# Fitting a nanobody to the strands and loops of a PaaI thioesterase

This PaaI family thioesterase, from an unclassified Paraburkholderia, posed a mixed chemical problem. Its strands presented aromatic rings interspersed with charges, beside a polar loop with exposed backbone, so a binder had to cover rings while satisfying their polar neighbours. All structures and binding effects here came from computation, not measurement.

Target: MYFRKSERGHVVGMYVREAHRNLGQMMHGGAVCMLADTAITWASKYSRQPAVRVLTTGLTVNFMGNAEPGDWVEAHVDVLRSGKRVIFSDCRIWANAKCIAQASGQFQVMGEIDS

Starting nanobody: QVQLVESGGGLVQSGDSLRLSCTASGRISSFDVLGWYRQAPGKRRELVADIFSNGDTIYADSVKGRFTISRDNTKDTVYLQMNSLKPEDTAVYYCNAKDNRLMQGYWGKGTQVTVSS

Backbone model:
């Protein structure tokens, strides 16, 4: 496991590993997308009680910086709207004090999670 | 420009406690995340703890259960309570603040913590 969740699940973070780098020795864009998808999905599922199952129907990632192997990278999620049928969320992705990406997610609510 | 000033570092013995403080020149309620990072000699700067405006927290595994991050918005200060200190906790500790809206991050200048065996 390489993702760490915050106590309440609004942040997901990871250290960048050598396997995550692209040819330019930076964090691969696909790894950034995976972090964004994971973070936004988790926060969206648990945005209300009882928690819900969701299906991702849209994910947009805007890249604005890079991270290197060894960097701590974290996604800060904001659940913008948790509706009955659709949830909208976004996040900011940080490498230390540098914001490297912004992402937005749209999710279809598929029902409540059995506890 | 926001300034972050750390204090409370020092030399202590293994098993001791210390409380670090970080005071901001602006209101800390304007930041989405406040945190502590540390850097030991020859190592990369690593996360210690983050605290979010809604009270959510994340800790490095090596400090979980021993360290507690907290904030006091009325004093514009974030704290790191460090209990059961170990020699491997020796590092310069840096305060960090992040504003998600502006996508701006800030570092303090750091405070040295040294834990002798």
């Amino acid at each position: 496991m390489y993702f760490r969740k915050s106590e309440r699940g609004h942040v997901v973070g990871m250290y960048v590993r050598e396997a995550h780098r692209n040819l330019g020795q930076m964090m691969h864009g696909g790894a950034v997308c995976m972090l964004a998808d994971t973070a936004i999905t988790w926060a969206s599922k648990y945005s209300r009680q009882p928690a819900v199952r969701v299906l991702t129907t849209g994910l947009t990632v805007n890249f604005m910086g890079n991270a290197e192997p060894g960097d701590w990278v974290e996604a800060h999620v904001d659940v913008l709207r948790s509706g009955k049928r659709v949830i909208f969320s976004d996040c900011r992705i940080w490498a230390n004090a540098k914001c490297i990406a912004q992402a937005s997610g749209q999710f279809q609510v598929m029902g409540e999670i059995d506890s | 420009q926001v300034q972050l000033v750390e204090s409370g570092g020092g030399l202590v013995q293994s098993g001791d406690s210390l409380r670090l403080s970080c005071t901001a020149s602006g209101r800390i309620s304007s930041f989405d995340v406040l945190g502590w990072y540390r850097q030991a000699p020859g190592k990369r700067r690593e996360l210690v703890a983050d605290i979010f405006s809604n009270g959510d927290t994340i800790y490095a595994d090596s400090v979980k259960g021993r360290f507690t991050i907290s904030r006091d918005n009325t004093k514009d200060t974030v704290y790191l309570q460090m209990n059961s200190l170990k020699p491997e906790d020796t590092a310069v500790y840096y305060c960090n603040a992040k504003d998600n809206r502006l996508m701006q991050g800030y570092w303090g200048k750091g405070t040295q913590v040294t834990v002798s065996s």

Numbering is sequential along each chain, with no antibody scheme applied. Every swap was in the nanobody, and each candidate was built on and compared with the baseline, the best design up to that point.

## The strand face and the N-terminal loop

The predicted outcome of I58S with K98Y was a large loss of binding, with no reliable pose. In the baseline, I58 in CDR2 had rested on target R4, S6 and W72. K98 in CDR3 had formed a salt bridge with target E74, lain against H76 and W94, and hydrogen-bonded to the backbone of N96. Serine offers little packing surface and tyrosine no positive charge, so either could have been responsible.

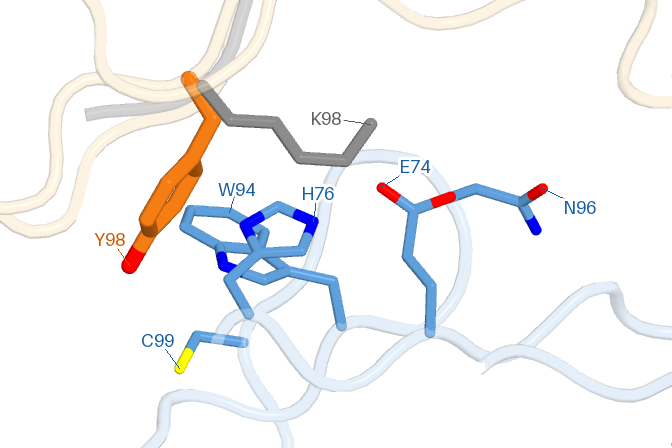
K98Y laid onto the earlier pose near target E74, H76 and W94, with the old side chain gray, the new one orange and target residues blue. These views use one predicted model apiece and draw its polar contacts as dashes; a bond that most other predictions lack is treated as absent in the text.

V33T, D56T and G105L together appeared highly detrimental to modelled binding and yielded no dependable pose. V33 in CDR1 had touched target H76, while G105 in CDR3 only grazed W94 and A97. D56 in CDR2 had hydrogen-bonded to target S6 and the backbone of E7, R8 and H10. Threonine could hardly replace a carboxylate there, though its effect was not isolated.

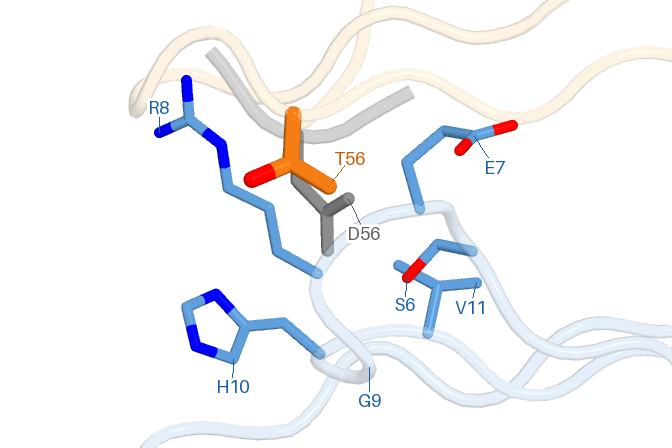
D56T laid onto the earlier pose beside target residues S6 through V11.

T57I was predicted to leave complex formation essentially unaffected, and was not kept. This CDR2 residue hydrogen-bonded to target E7 backbone to backbone, which isoleucine did too. Its added packing against E7 brought no evident benefit.

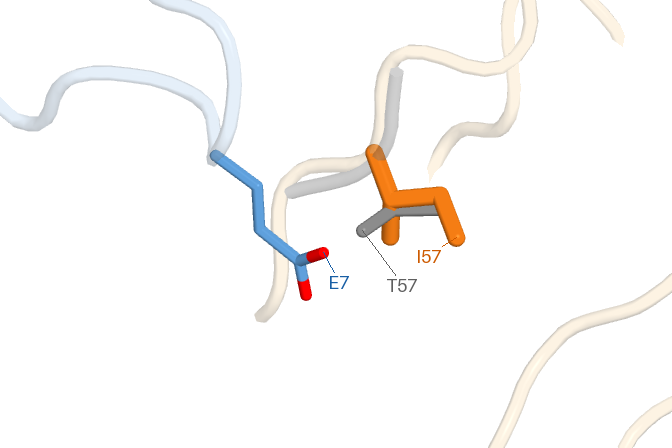
T57I beside target E7.

## CDR3 around target W94

The computed outcome of Q104D was a large loss of binding. Both side chains only brushed target W94, but the pose moved. Binder D32 and R44 gained salt bridges to target R8 and E68, while F52 left H76, R44 left G70, and N54 lost its backbone hydrogen bond to R8. The new charge pairs apparently did not compensate, and the local contacts did not explain the shift.

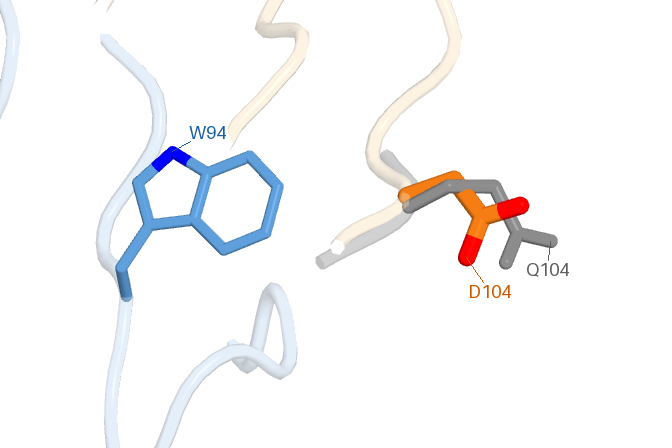
Q104D near target W94.

D99E appeared strongly detrimental to predicted binding, leaving no trustworthy pose. Binder D99 had scarcely reached target W94, and glutamate kept its charge while adding one methylene. The contacts offered no explanation, although a role in shaping CDR3 was conceivable.

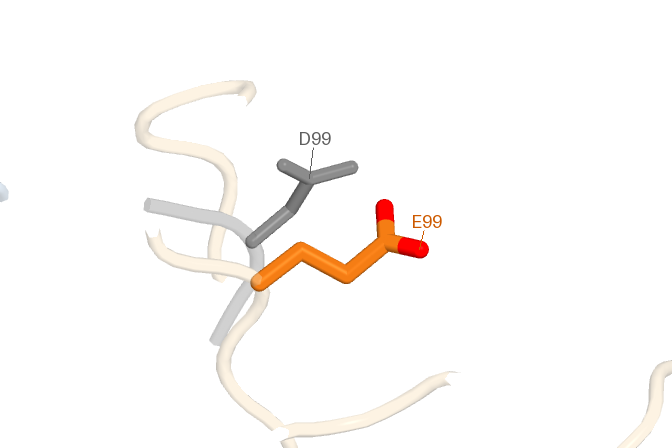
D99E, with no target residue close enough to be drawn.

G55A with N100A was expected to disfavor complex formation strongly, and no convincing pose emerged. G55 in CDR2 had only skimmed target R8. N100 in CDR3 had hydrogen-bonded to target H76 and W94, packed on H76 and R92, and bonded to R92 through its backbone. Alanine cannot make those side-chain bonds, but losing glycine's flexibility may also have mattered.

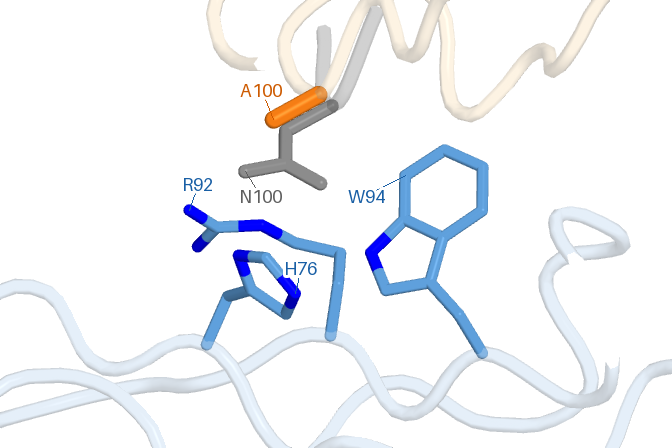
N100A near target H76, R92 and W94.

The predicted outcome of I58H, K98R and N100H was a loss of binding. Binder H58 kept target W72 but traded R4 and S6 for Y2. R98 retained the salt bridge to target E74 but left H76, and H100 hydrogen-bonded to D78 instead of H76 and W94. The pose shifted and binder V33 also left H76, suggesting that preserving the charge pair was not enough.

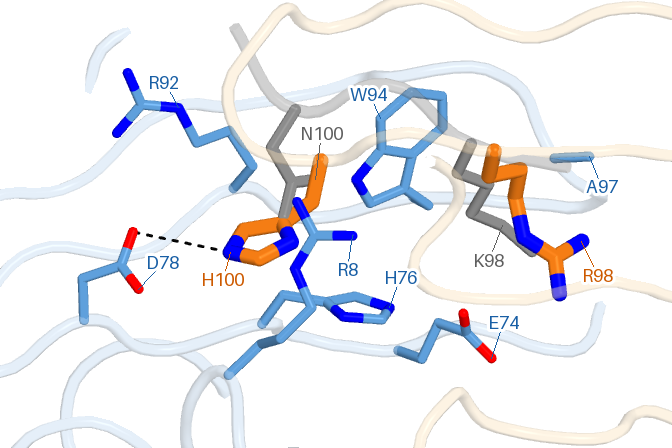
N100H and K98R among target E74, H76, D78, R92 and W94.

## CDR2 beside target W72 and E74

D50I, G55Y and G105E appeared very detrimental to computed binding, with no settled pose. D50 in CDR2 had sat near the like charge of target E74, which isoleucine should have relieved. Any benefit could have been masked by replacing the glycines at the edge of the interface with much larger residues.

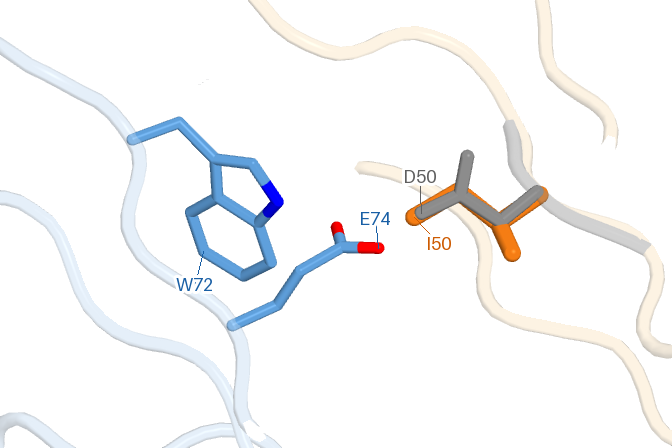
D50I laid onto the earlier pose near target W72 and E74.

I58L was predicted to favor complex formation and became the baseline. Leucine kept the contacts with target R4, S6 and W72 and also reached K5 and V11. Nearby, binder F52 gained packing and D56 a further hydrogen bond, both with target H10. Moving the side-chain branch one carbon outward probably improved the fit between loop and strands.

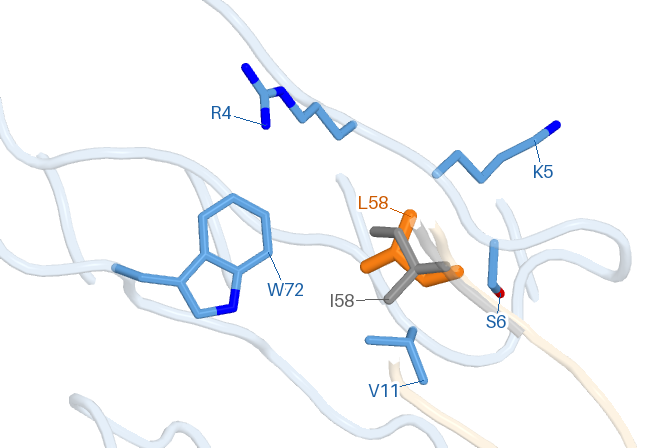
I58L among target R4, K5, S6, V11 and W72.

## The patch around target R92

The modelled outcome of N96D with M103Y, both in CDR3, was a gain in binding, and both were carried forward. Binder position 96 hardly touched target A97 before or after. Y103 covered target M64, R92 and C99 as methionine had, and a flat ring plausibly suited the sulfur-containing residues and arginine. In the framework, Y37 gained a hydrogen bond to target E74 and R44 a salt bridge to E68. Neither swap could be credited alone.

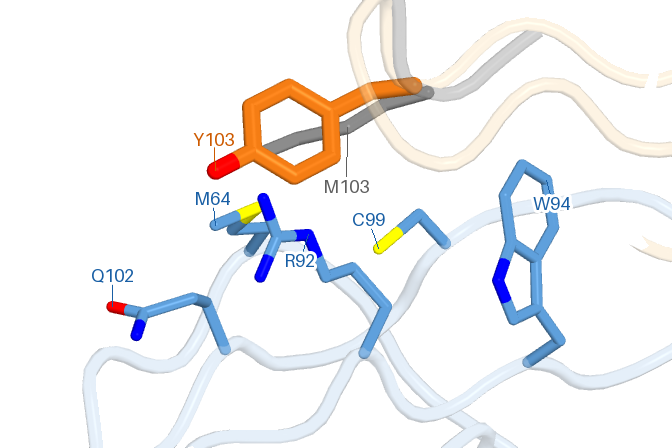
M103Y near target M64, R92 and C99.

F52K with N100V appeared severely detrimental to predicted binding, and no credible pose was found. Lysine put a charge where the CDR2 ring had rested on target H10. Valine removed the amide that had bonded to target H76 and W94. Both were plausible causes.

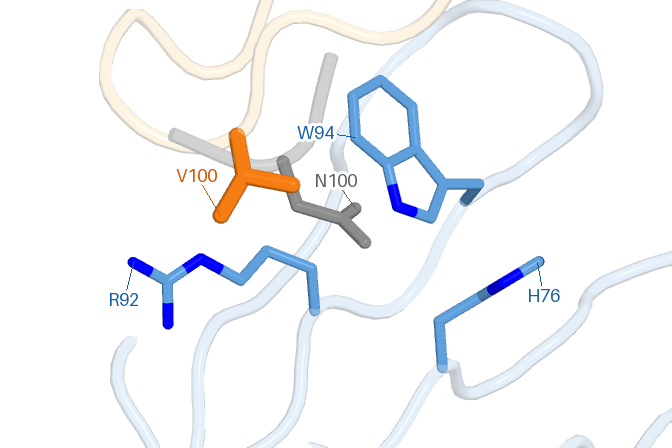
N100V near target H76, R92 and W94.

S53P with N100D was expected to weigh heavily against complex formation. Position 53 in CDR2 had no lasting target contact in either form. D100 kept the hydrogen bonds to target H76, W94 and R92, although binder Y37 lost its bond to E74. The contacts did not explain so large a drop. Partly burying a carboxylate may have been costly, or proline may have strained CDR2 in this setting.

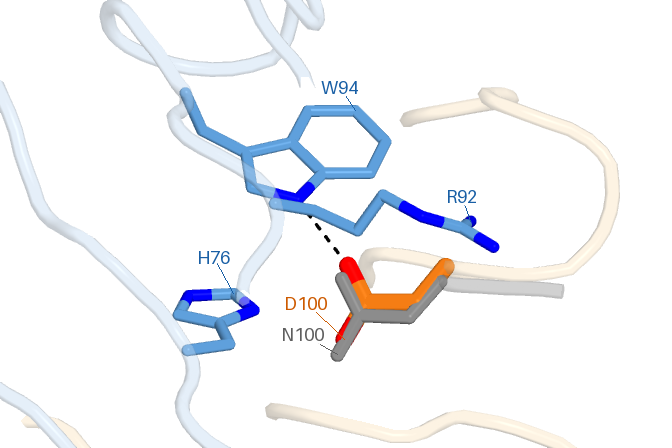
N100D near target H76, R92 and W94.

The predicted outcome of D50G, F52L and Y103R was a large loss of binding, without a reliable pose. Glycine removed the acid near target E74, and leucine reduced the side chain on H10. Arginine replaced the ring on target M64, R92 and C99, where repulsion from R92 was a possible but untested cause.

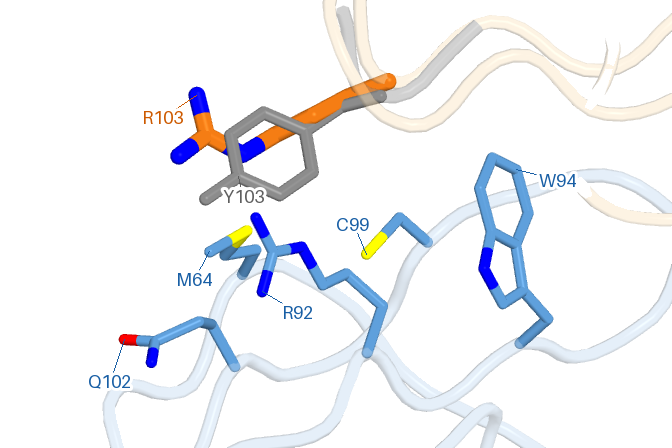
Y103R laid onto the earlier pose near target M64, R92 and C99.

## From target H10 across to E74

F52S appeared strongly detrimental to modelled binding. Serine gave up the packing on target H10, instead touching S6 and hydrogen-bonding to the backbone of K5. The pose shifted: binder D50 gained a salt bridge to target R4, but N54 lost its bonds to R8 and H10, and L47 its backbone bond to Y15. This single swap suggested that nonpolar bulk at position 52 helped seat CDR2.

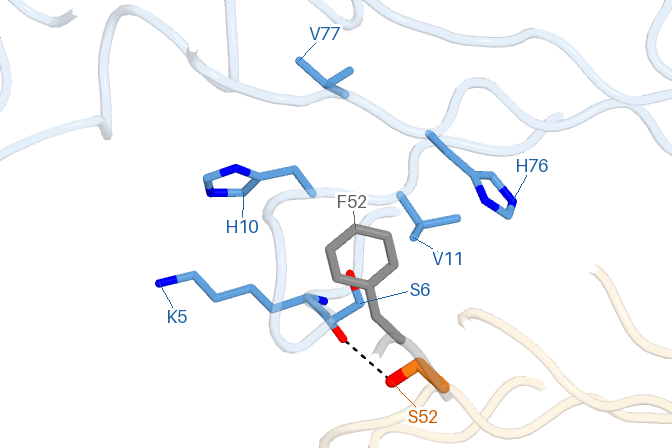
F52S near target K5, S6, H10 and V11.

D50R, F52Q and K98R were predicted to disfavor complex formation. Binder R50 formed a salt bridge with target E74, but R98 made none and left H76, lying on W94 and A97. Q52 touched target V11 instead of H10, while binder V33 lost H76 and Y37 lost W72 and E74. In effect, E74 changed partners while packing on the strands thinned.

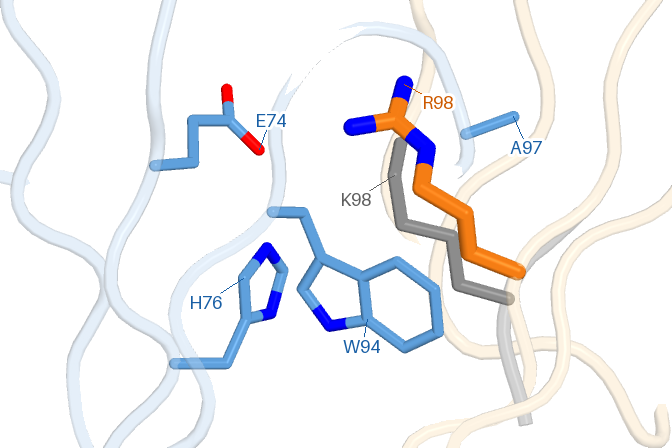
K98R near target E74, H76, W94 and A97.

The computed outcome of I28L, K98Y and N100H was a large loss of binding, with no dependable pose. I28 in CDR1 had made no persistent target contact. The other swaps removed the lysine paired with target E74 and the amide bonded to H76 and W94, making them the likelier causes.

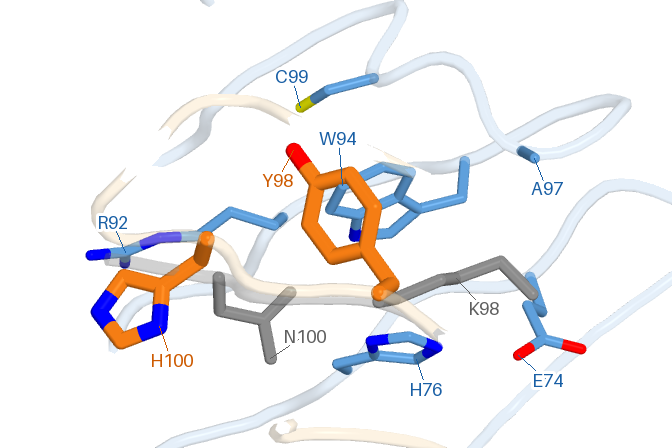
K98Y and N100H laid onto the earlier pose near target E74, H76, R92 and W94.

D32N, F52L and S53P together appeared beneficial to predicted binding and became the baseline. L52 packed on target V11 as well as H10, while N32 in CDR1 and P53 made no steady contact, like their predecessors. Framework K64 regained a salt bridge to target E7, though binder Y37 lost its bond to E74 and D56 its packing on H10. Credit could not be divided, but F52L and S53P, each previously in a losing candidate, were evidently tolerated here.

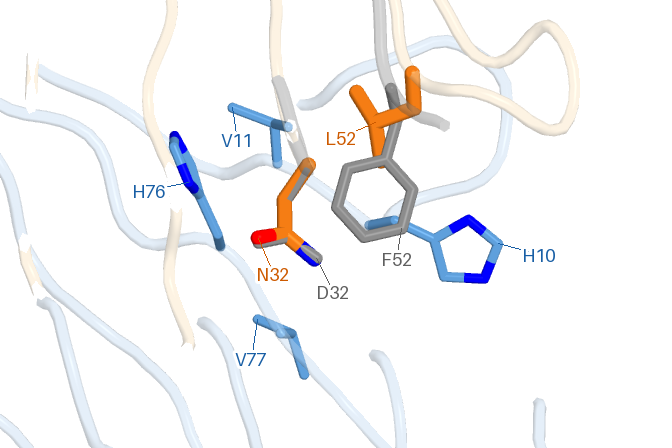
F52L and D32N, with target H10, V11, H76 and V77.

D50K, G55Q and T57K were expected to disfavor complex formation strongly, gave no convincing pose and were dropped. The lysines could in principle have paired with target E74 and E7, but binder K98 and K64 already served those acids. Crowded positive charge or the loss of glycine beside target R8 might have been responsible.

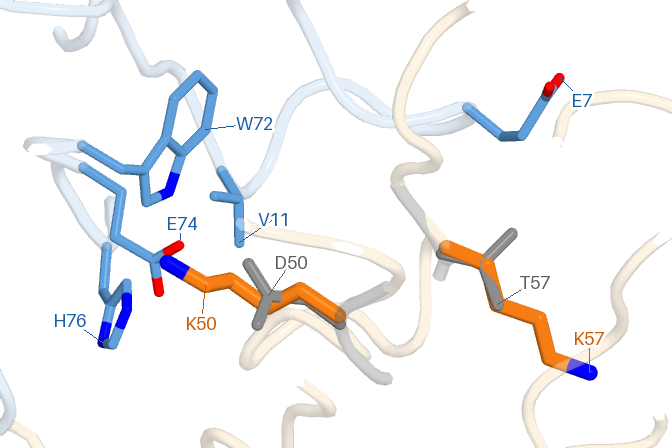
D50K and T57K laid onto the earlier pose near target E7, W72 and E74.

## The interface as a whole

The best design carried D32N, F52L, S53P, I58L, N96D and M103Y. It had a confidently modelled interface and was predicted to bind far better than the starting nanobody.

Final nanobody: QVQLVESGGGLVQSGDSLRLSCTASGRISSFNVLGWYRQAPGKRRELVADILPNGDTLYADSVKGRFTISRDNTKDTVYLQMNSLKPEDTAVYYCDAKDNRLYQGYWGKGTQVTVSS

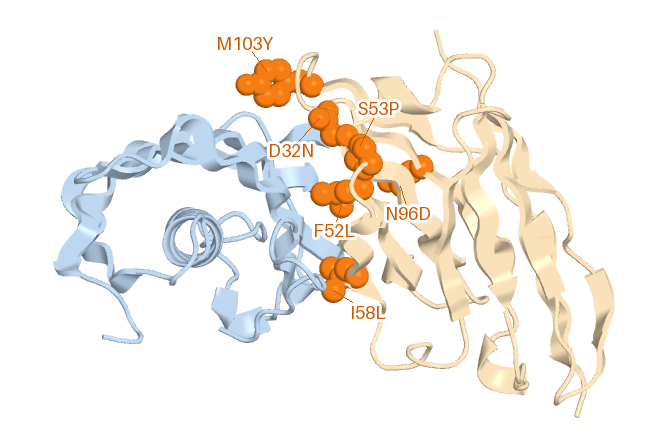
The final complex, with the target pale blue, the binder pale orange and side chains that differ from the start as orange spheres.

Along the target's N-terminal loop, the predictions favored nonpolar packing alongside precise hydrogen bonds. Leucine suited binder position 58, against target R4, S6 and W72, and position 52 took leucine or phenylalanine against H10. Binder N54, D56 and the backbone at 57 supplied the hydrogen bonds.

On the strands, the predictions favored binder K98 for target E74 and the neutral amide of N100 for H76 and W94. Every candidate replacing either fared worse, though always with other swaps present. Tyrosine or methionine at 103 covered target M64, R92 and C99. The framework also contributed, with Y37 and L47 on target W72, and R44, D61 and K64 pairing with target E68 and D71, R4, and E7, respectively.

The predictions argued against serine at binder position 52 and against D99E and Q104D, despite the slight contact those CDR3 positions made. Combinations replacing G55 or G105 also lost, as did all those removing the apparent repulsion between binder D50 and target E74. Overall, they favored modest changes in nonpolar shape that preserved the existing polar network.